Fitting an antibody to a charged and greasy patch of a YcgL domain

How could one binder accommodate charges, hydrocarbon and exposed backbone, all side by side? That was the problem posed by this site on the YcgL domain-containing protein COC09_02890, from a Gammaproteobacteria bacterium. Aspartates and lysines lay among leucines and aromatic rings, and any polar group that lost its water would need a new partner.

The target sequence was: MTTQTERTCEIYRCSYKEGMYLYIDKKDKLDDLPDALKKKIGQPELSMTLTITAETKLANANPKAILAALDTQGFYLQMPINPIDYMQEVNEQNYFLGKESG

The starting antibody Fv was: VH: EVQLLESGGGLVQPGGSLRLSCAASGFNIGNYEAMWVRQAPGKGLEWVSGIYAGEDFTVYADSVKGRFTISRDNSKNTLYLQMNSLRAEDTAVYYCAYTYYSRTRGTVRNIWGQGTMVTVSS VL: DIQMTQSPSTLSASVGDRVTITCRASQSVSSRLAWYQQKPGKAPKLLIYKASILLSGVPSRFSGSGSGTEFTLTISSLQPDDFATYYCQQFNDGFTFGQGTKVEIK

Co-folded model of the target and the binder:
């Protein structure tokens, strides 16, 4: 087990649009989310709970981006798949390899 | 070095359009939190538009809704602001800024460009 | 948009003074508030994130506190490098800035 930050996350299916998922830390509450997000997501329904580390394999999301968003804004919003997803995954792999250590 | 390079400012007539670019180097912009902020000469900071970290979750200040569009192109490592229907009150220096989590340092980092001047005048 | 109101607008102080700047939000922003410093001709610099988290490289004389609708930035002993304009920014709904507080030499 690495010493890297991990989070137990609740993953919600959002009713506003099929394929939209919301990730939050289990310790946080939906009512405490930013107002901008509440306006965006419709009715969230809990889909699963998952412990996420930088190494967790996710089909349509980058775990490092999720952890970073939880550390800054307190949520991560996953949208339906689009053609940009490949480049998103490549960029996050570069980030993991210490790209910002400059 | 981690840097942001803004471009696309200039002189434009009211009703015109401009596209600002914010090219990142030394890091990949990914899906990190970003914003455009403007500052009219001698005035304070005014938030214009933002993208939350994640996918395509954009927000706009009331003063620019319907006229401005923020976007990013990860293949070019660049953030954009498309500005349409420009008005004199849009005259300002425009900054881009990113906020991201540094896994190497375990802390939040905040990076700003030097700004690009937009002048809207007859 | 959430309105952010700073006070005072201008503050005259001497080196060594304790300086307090306040920021009030028109509605609760939880702890989603940042403090920036800006010097003439320069881009803003982030000092404090999530109301109280001091960024790396920012002197320990800076501190932040508050939650909900009221926040303070404190400089415990003002230094020559600290004469600047300070802005609060909420990031609960959009990224709205306060009007700024200019800290000047007395």

Every structure and every change in binding described here was computed, and none was measured. Heavy- and light-chain residues carry the prefixes H: and L:, target residues carry none, and numbering runs sequentially along each chain. Each mutant was made from, and compared with, the best design so far, called the working design.

We begin in CDR-L1 with L:Q27Y/L:R32V, which was expected to reduce affinity. L:Gln27 had hydrogen-bonded to Asp35, while L:Arg32 had bonded to the backbone of Asp32 and rested against Leu33 and Pro34. Valine could offer neither arginine's reach nor its donors, but the mutant could not be placed reliably, so that explanation remained tentative.

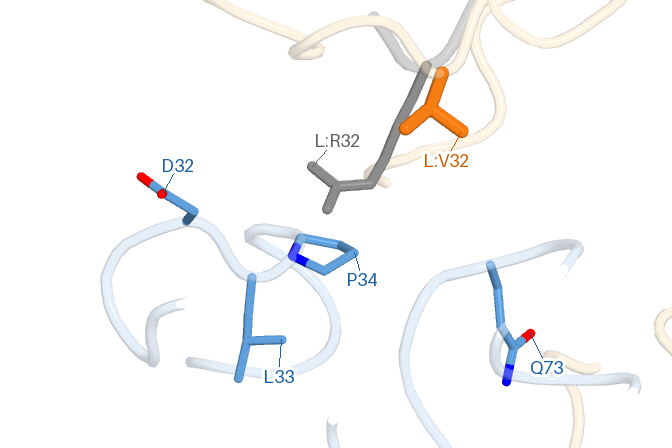
L:R32V near Asp32, Leu33, Pro34 and Gln73, laid onto the earlier pose, with the old side chain gray, the new one orange and target residues blue. These views use one predicted model apiece and draw its polar contacts as dashes; the text follows the consensus of the predictions, so the two can differ.

H:R103S/L:N92Y, in the two CDR3 loops, left predicted affinity about the same. H:Arg103 had only grazed the target, as did the serine. Position L:92 traded a backbone hydrogen bond with Asp35 for one to the Asp32 backbone, plus packing on Asp32 and Pro34. The pose shifted and L:Arg32 turned to Thr72 and Gln73. Gains and losses apparently cancelled, and the working design stayed.

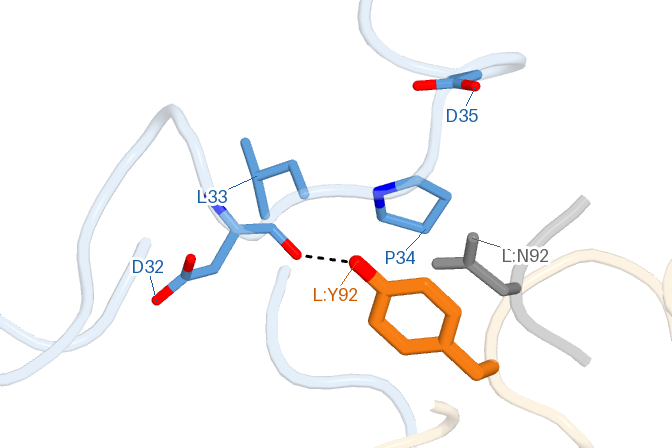
L:N92Y beside Asp32, Leu33, Pro34 and Asp35.

The CDR-L3 substitution L:D93F was predicted to destabilize the complex. The aspartate had lain against Asp35 and Ala36 and formed a salt bridge with Lys39. No trustworthy pose emerged, but losing that charge pair was a plausible cause.

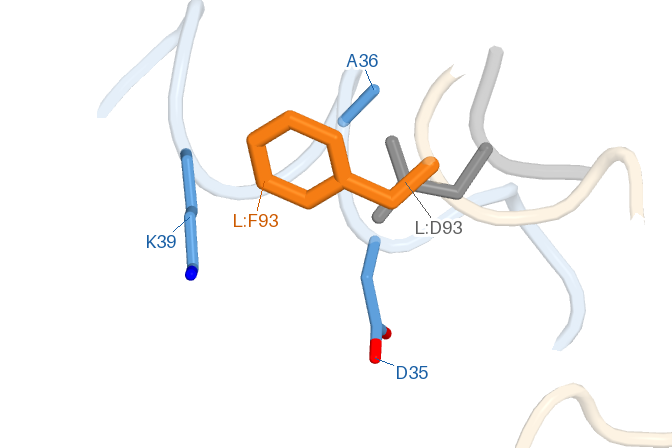
L:D93F beside Asp35, Ala36 and Lys39.

L:Y49R/L:N92I was inferior by the score. The framework residue L:Tyr49 had packed on Thr72 and bonded to its backbone, and L:Asn92 had paired main chains with Asp35. With the mutant's placement uncertain, neither substitution could be singled out.

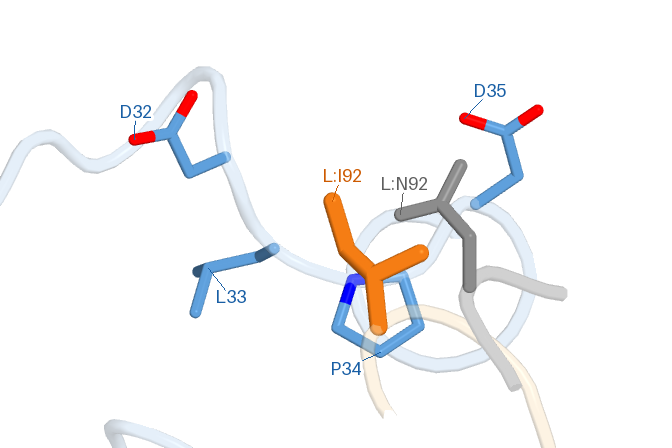
L:N92I beside Asp32, Leu33, Pro34 and Asp35.

H:N31D/H:E55T, in CDR-H1 and CDR-H2, was expected to enhance affinity. H:Asp31 hydrogen-bonded to Tyr76, which the asparagine had only brushed. H:Glu55 had sat close to the like-charged Asp85. In a shifted pose, the neutral threonine gave up contacts with Leu77 and Gln78 but kept the packing and backbone bond at Met79. The new bond, relief of repulsion or both may have helped, and this became the working design.

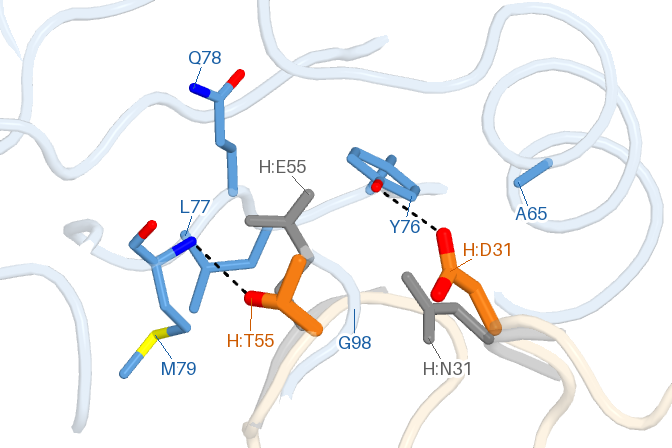
H:E55T and H:N31D near Ala65, Tyr76, Leu77, Gln78 and Met79, with the old binder laid onto the new pose.

H:Y52F/L:Y49S was expected to be a much weaker binder. H:Tyr52 in CDR-H2 had nestled against Ala36, Gln73 and Phe75, and L:Tyr49 had met Thr72 in the starting design. One position lost a hydroxyl and the other a ring, but without a dependable pose the costs could not be separated.

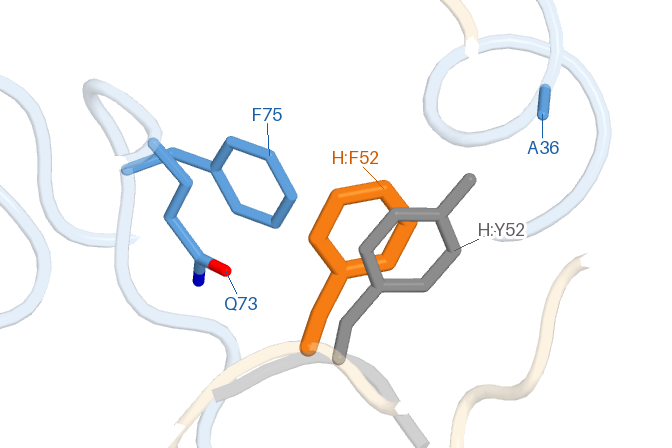
H:Y52F beside Ala36, Gln73 and Phe75.

For H:F57Y/L:N92D, predicted affinity fell sharply. H:Phe57 in CDR-H2 had packed among Ala36, Leu37, Lys40, Phe75 and Leu77, and L:Asn92 by now bonded to both the backbone and side chain of Asp35. A hydroxyl in greasy surroundings or a carboxylate facing another could each be costly, though the structure was too uncertain to tell.

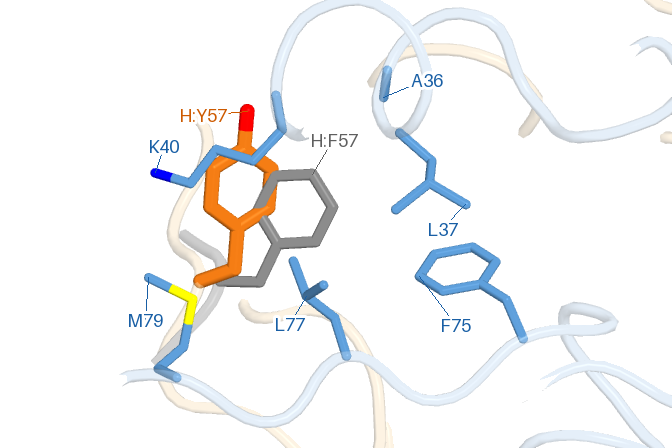
H:F57Y among Ala36, Leu37, Lys40, Phe75, Leu77 and Met79, laid onto the earlier pose.

H:Y101E, in CDR-H3, was predicted to stabilize the complex greatly. The tyrosine had leaned on Asp71, whereas the glutamate lay against Thr72. The pose shifted, bringing H:Asp31 and H:Tyr32 to Thr72 and H:Glu33 to Gln73. No salt bridge appeared for the glutamate, so the benefit probably came from reseating the heavy chain on this helix. The substitution was carried forward.

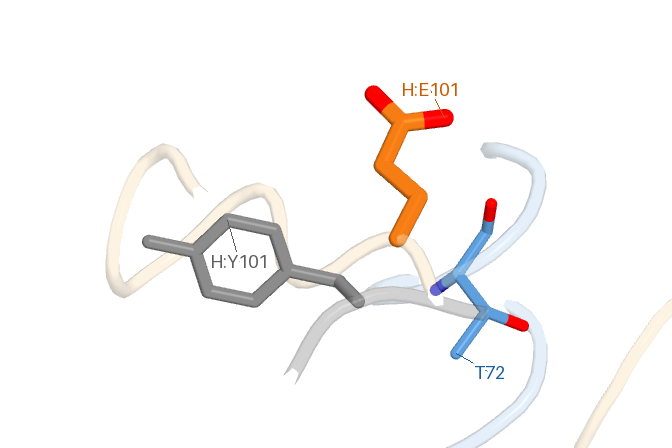
H:Y101E beside Thr72, with the old binder laid onto the new pose.

L:R32Y on its own was expected to reduce affinity greatly. The tyrosine kept the bond to the Asp32 backbone and the contact with Pro34, and added Leu33. But the pose moved, and H:Asp31 and H:Tyr32 lost Thr72. The cost may have lain there, or in removing a positive charge near acidic residues.

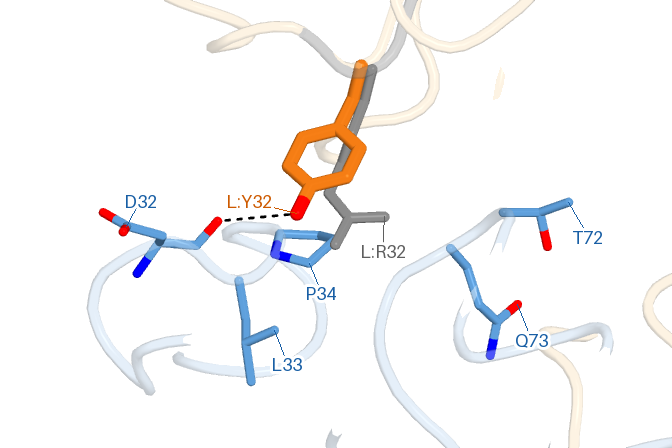
L:R32Y near Asp32, Leu33, Pro34, Thr72 and Gln73, with the old binder laid onto the new pose.

H:T104S/L:I53T, in CDR-H3 and CDR-L2, was far inferior by the score. Serine preserved the threonine's hydrogen bonds to Asp71, and neither residue at L:53 touched the target steadily. The local contacts therefore explained little, although H:Asp31 and H:Tyr32 again let go of Thr72.

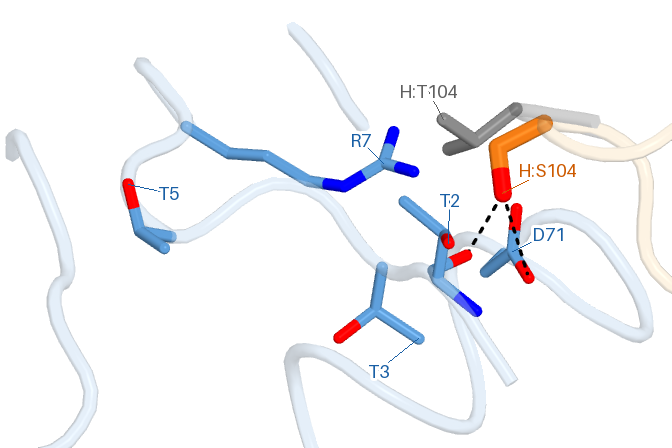
H:T104S near Thr2, Thr3, Thr5, Arg7 and Asp71.

With H:F57L, a much weaker binder was predicted. Leucine still reached Leu37, Lys40 and Leu77 but missed Ala36 and Phe75, and CDR-H1 lost contacts with Ala68 and Thr72. Being hydrophobic was apparently not enough, and the patch seemed to need the full breadth of the phenyl ring.

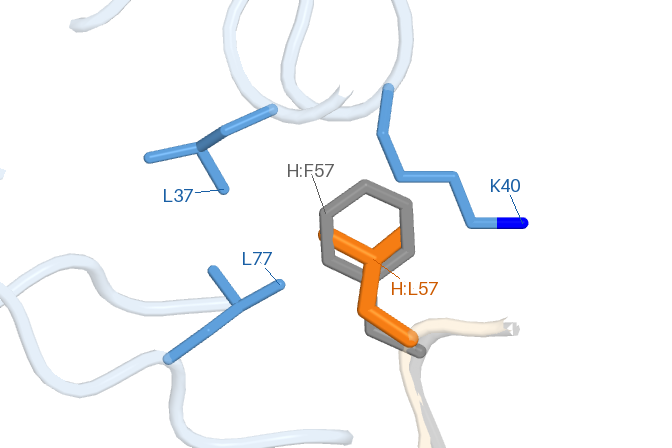
H:F57L among Leu37, Lys40 and Leu77, with the old binder laid onto the new pose.

H:E33I/H:Y100T, in CDR-H1 and CDR-H3, was superior by the score. Isoleucine packed on Gln73 as the glutamate had, perhaps sparing the cost of stripping water from a charge. H:Tyr100 had scarcely met the target, and threonine made no lasting contact. A backbone bond to Thr72 passed from H:Asp31 to H:Glu101. The credit could not be divided, and both substitutions entered the working design.

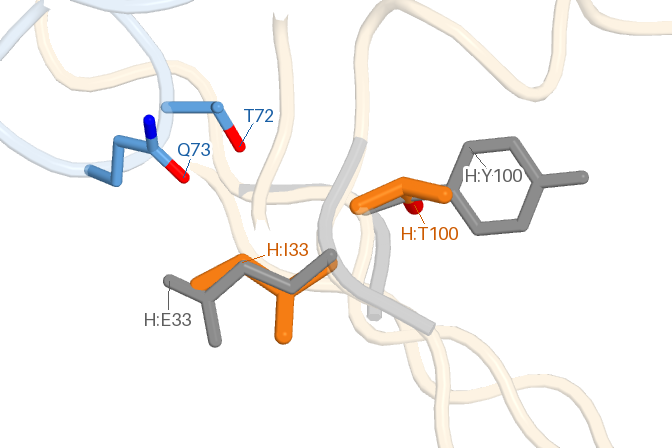
H:E33I and H:Y100T near Thr72 and Gln73.

H:A53H/H:R103S was predicted to destabilize the complex severely. In CDR-H2, histidine kept alanine's contacts with Ala69 and Gln73 and added Ala68 and Thr72, yet H:Asp31 lost Ala68 and H:Glu101 lost its Thr72 bond. H:Arg103 now engaged both Asp71 and Gln73, and serine held only Asp71. That could explain why a substitution tolerated earlier might now hurt, but crowding by histidine was also possible.

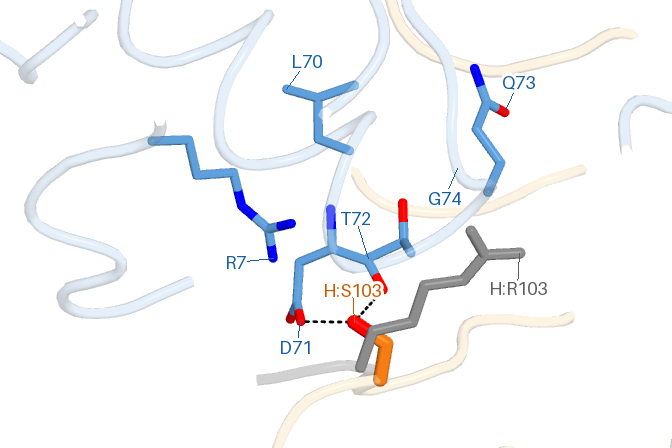
H:R103S near Arg7, Leu70, Asp71, Thr72, Gln73 and Gly74.

H:G54D, also in CDR-H2, was expected to lower affinity. Glycine had hardly reached Tyr76, while aspartate pressed on it and on Ala65. Meanwhile H:Asp31, H:Ile33 and H:Thr55 each lost packing, suggesting that the added side chain displaced useful neighbors.

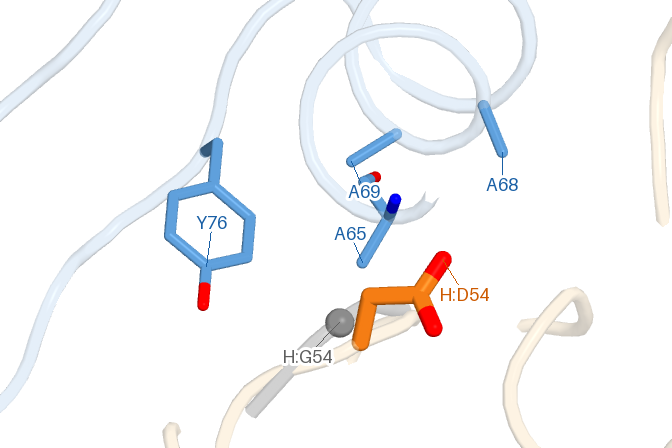
H:G54D beside Ala65, Ala68, Ala69 and Tyr76.

H:E101Y/L:R32Y made little difference to the score and was not adopted. L:Tyr32 reproduced the arginine's contacts, and H:Tyr101 packed and bonded at Thr72. H:Asp31 and H:Ile33 also gained Thr72, while H:Arg103 lost Gln73. Each tyrosine had been strongly disfavored in an earlier comparison, so their effects seemed to depend on the surrounding residues.

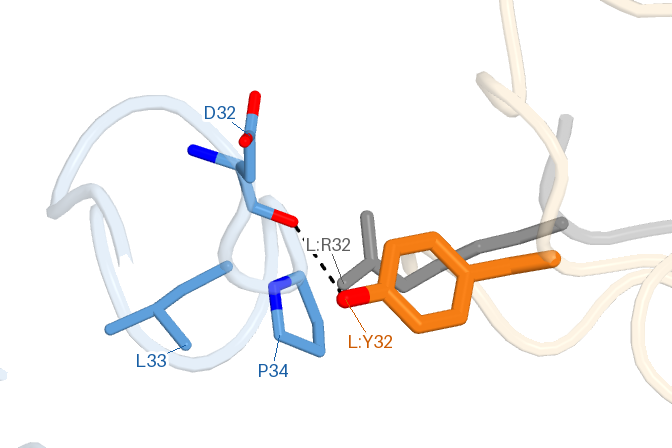
L:R32Y, from the pair with H:E101Y, beside Asp32, Leu33 and Pro34.

A large loss of affinity was expected for H:D31F/H:F57H. Phenylalanine at H:31 simply kept the contact with Ala68. The smaller, more polar histidine at H:57 missed Ala36 and Phe75, just as leucine had, which made it the likelier cause.

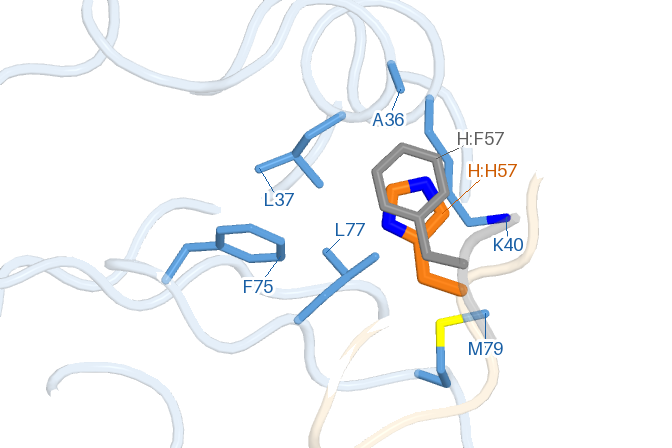
H:F57H among Ala36, Leu37, Lys40, Phe75, Leu77 and Met79.

H:T55L/L:R32Y was expected to be a weaker binder. H:Thr55 had come to rest on Tyr76 and bond to the Leu77 backbone, whereas leucine, with no hydroxyl, only skimmed the target. L:Tyr32 matched the arginine's contacts, though L:Asp93 slipped off Ala36. The missing hydrogen bond was a reasonable suspect, but the tyrosine could have contributed.

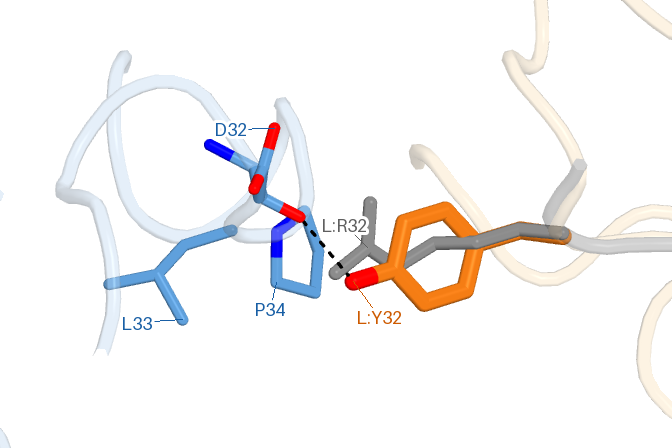
L:R32Y, from the pair with H:T55L, beside Asp32, Leu33 and Pro34.

The best design overall thus carried H:N31D/H:E33I/H:E55T/H:Y100T/H:Y101E with an unchanged light chain. It was far superior to the start by the score, and its interface was predicted with confidence.

Its sequence was: VH: EVQLLESGGGLVQPGGSLRLSCAASGFNIGDYIAMWVRQAPGKGLEWVSGIYAGTDFTVYADSVKGRFTISRDNSKNTLYLQMNSLRAEDTAVYYCAYTTESRTRGTVRNIWGQGTMVTVSS VL: DIQMTQSPSTLSASVGDRVTITCRASQSVSSRLAWYQQKPGKAPKLLIYKASILLSGVPSRFSGSGSGTEFTLTISSLQPDDFATYYCQQFNDGFTFGQGTKVEIK

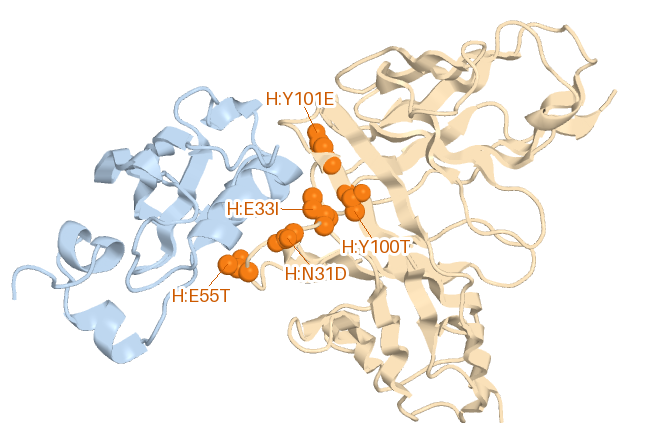
The whole final complex, with the target pale blue, the binder pale orange and side chains that differ from the start as orange spheres.

So what did this target want? The predictions favored phenylalanine at H:57, spanning the patch from Ala36 to Phe75 and Leu77, with H:Tyr52 alongside. They favored small residues at H:53 and H:54, and a neutral hydrogen-bonding threonine at H:55. Along the helix bearing Asp71, Thr72 and Gln73, they favored hydrogen bonds from H:Glu101, H:Ser102, H:Arg103 and H:Thr104, with H:Ile33 packed on Gln73 and H:Asp31 on Ala68. On the light chain, they favored L:Arg32 at the Asp32 backbone, the amide of L:Asn92 at Asp35, and an acid at L:93 opposite Lys39. Several of these preferences rested on contacts or paired substitutions alone.

The predictions argued against a smaller or more polar side chain at H:57, against giving up the Lys39 salt bridge, and probably against acids facing Asp35 or Asp85. They also warned against judging a substitution by its own contacts, since several mutants kept or added contacts locally, loosened the heavy chain's hold elsewhere, and were expected to bind more weakly.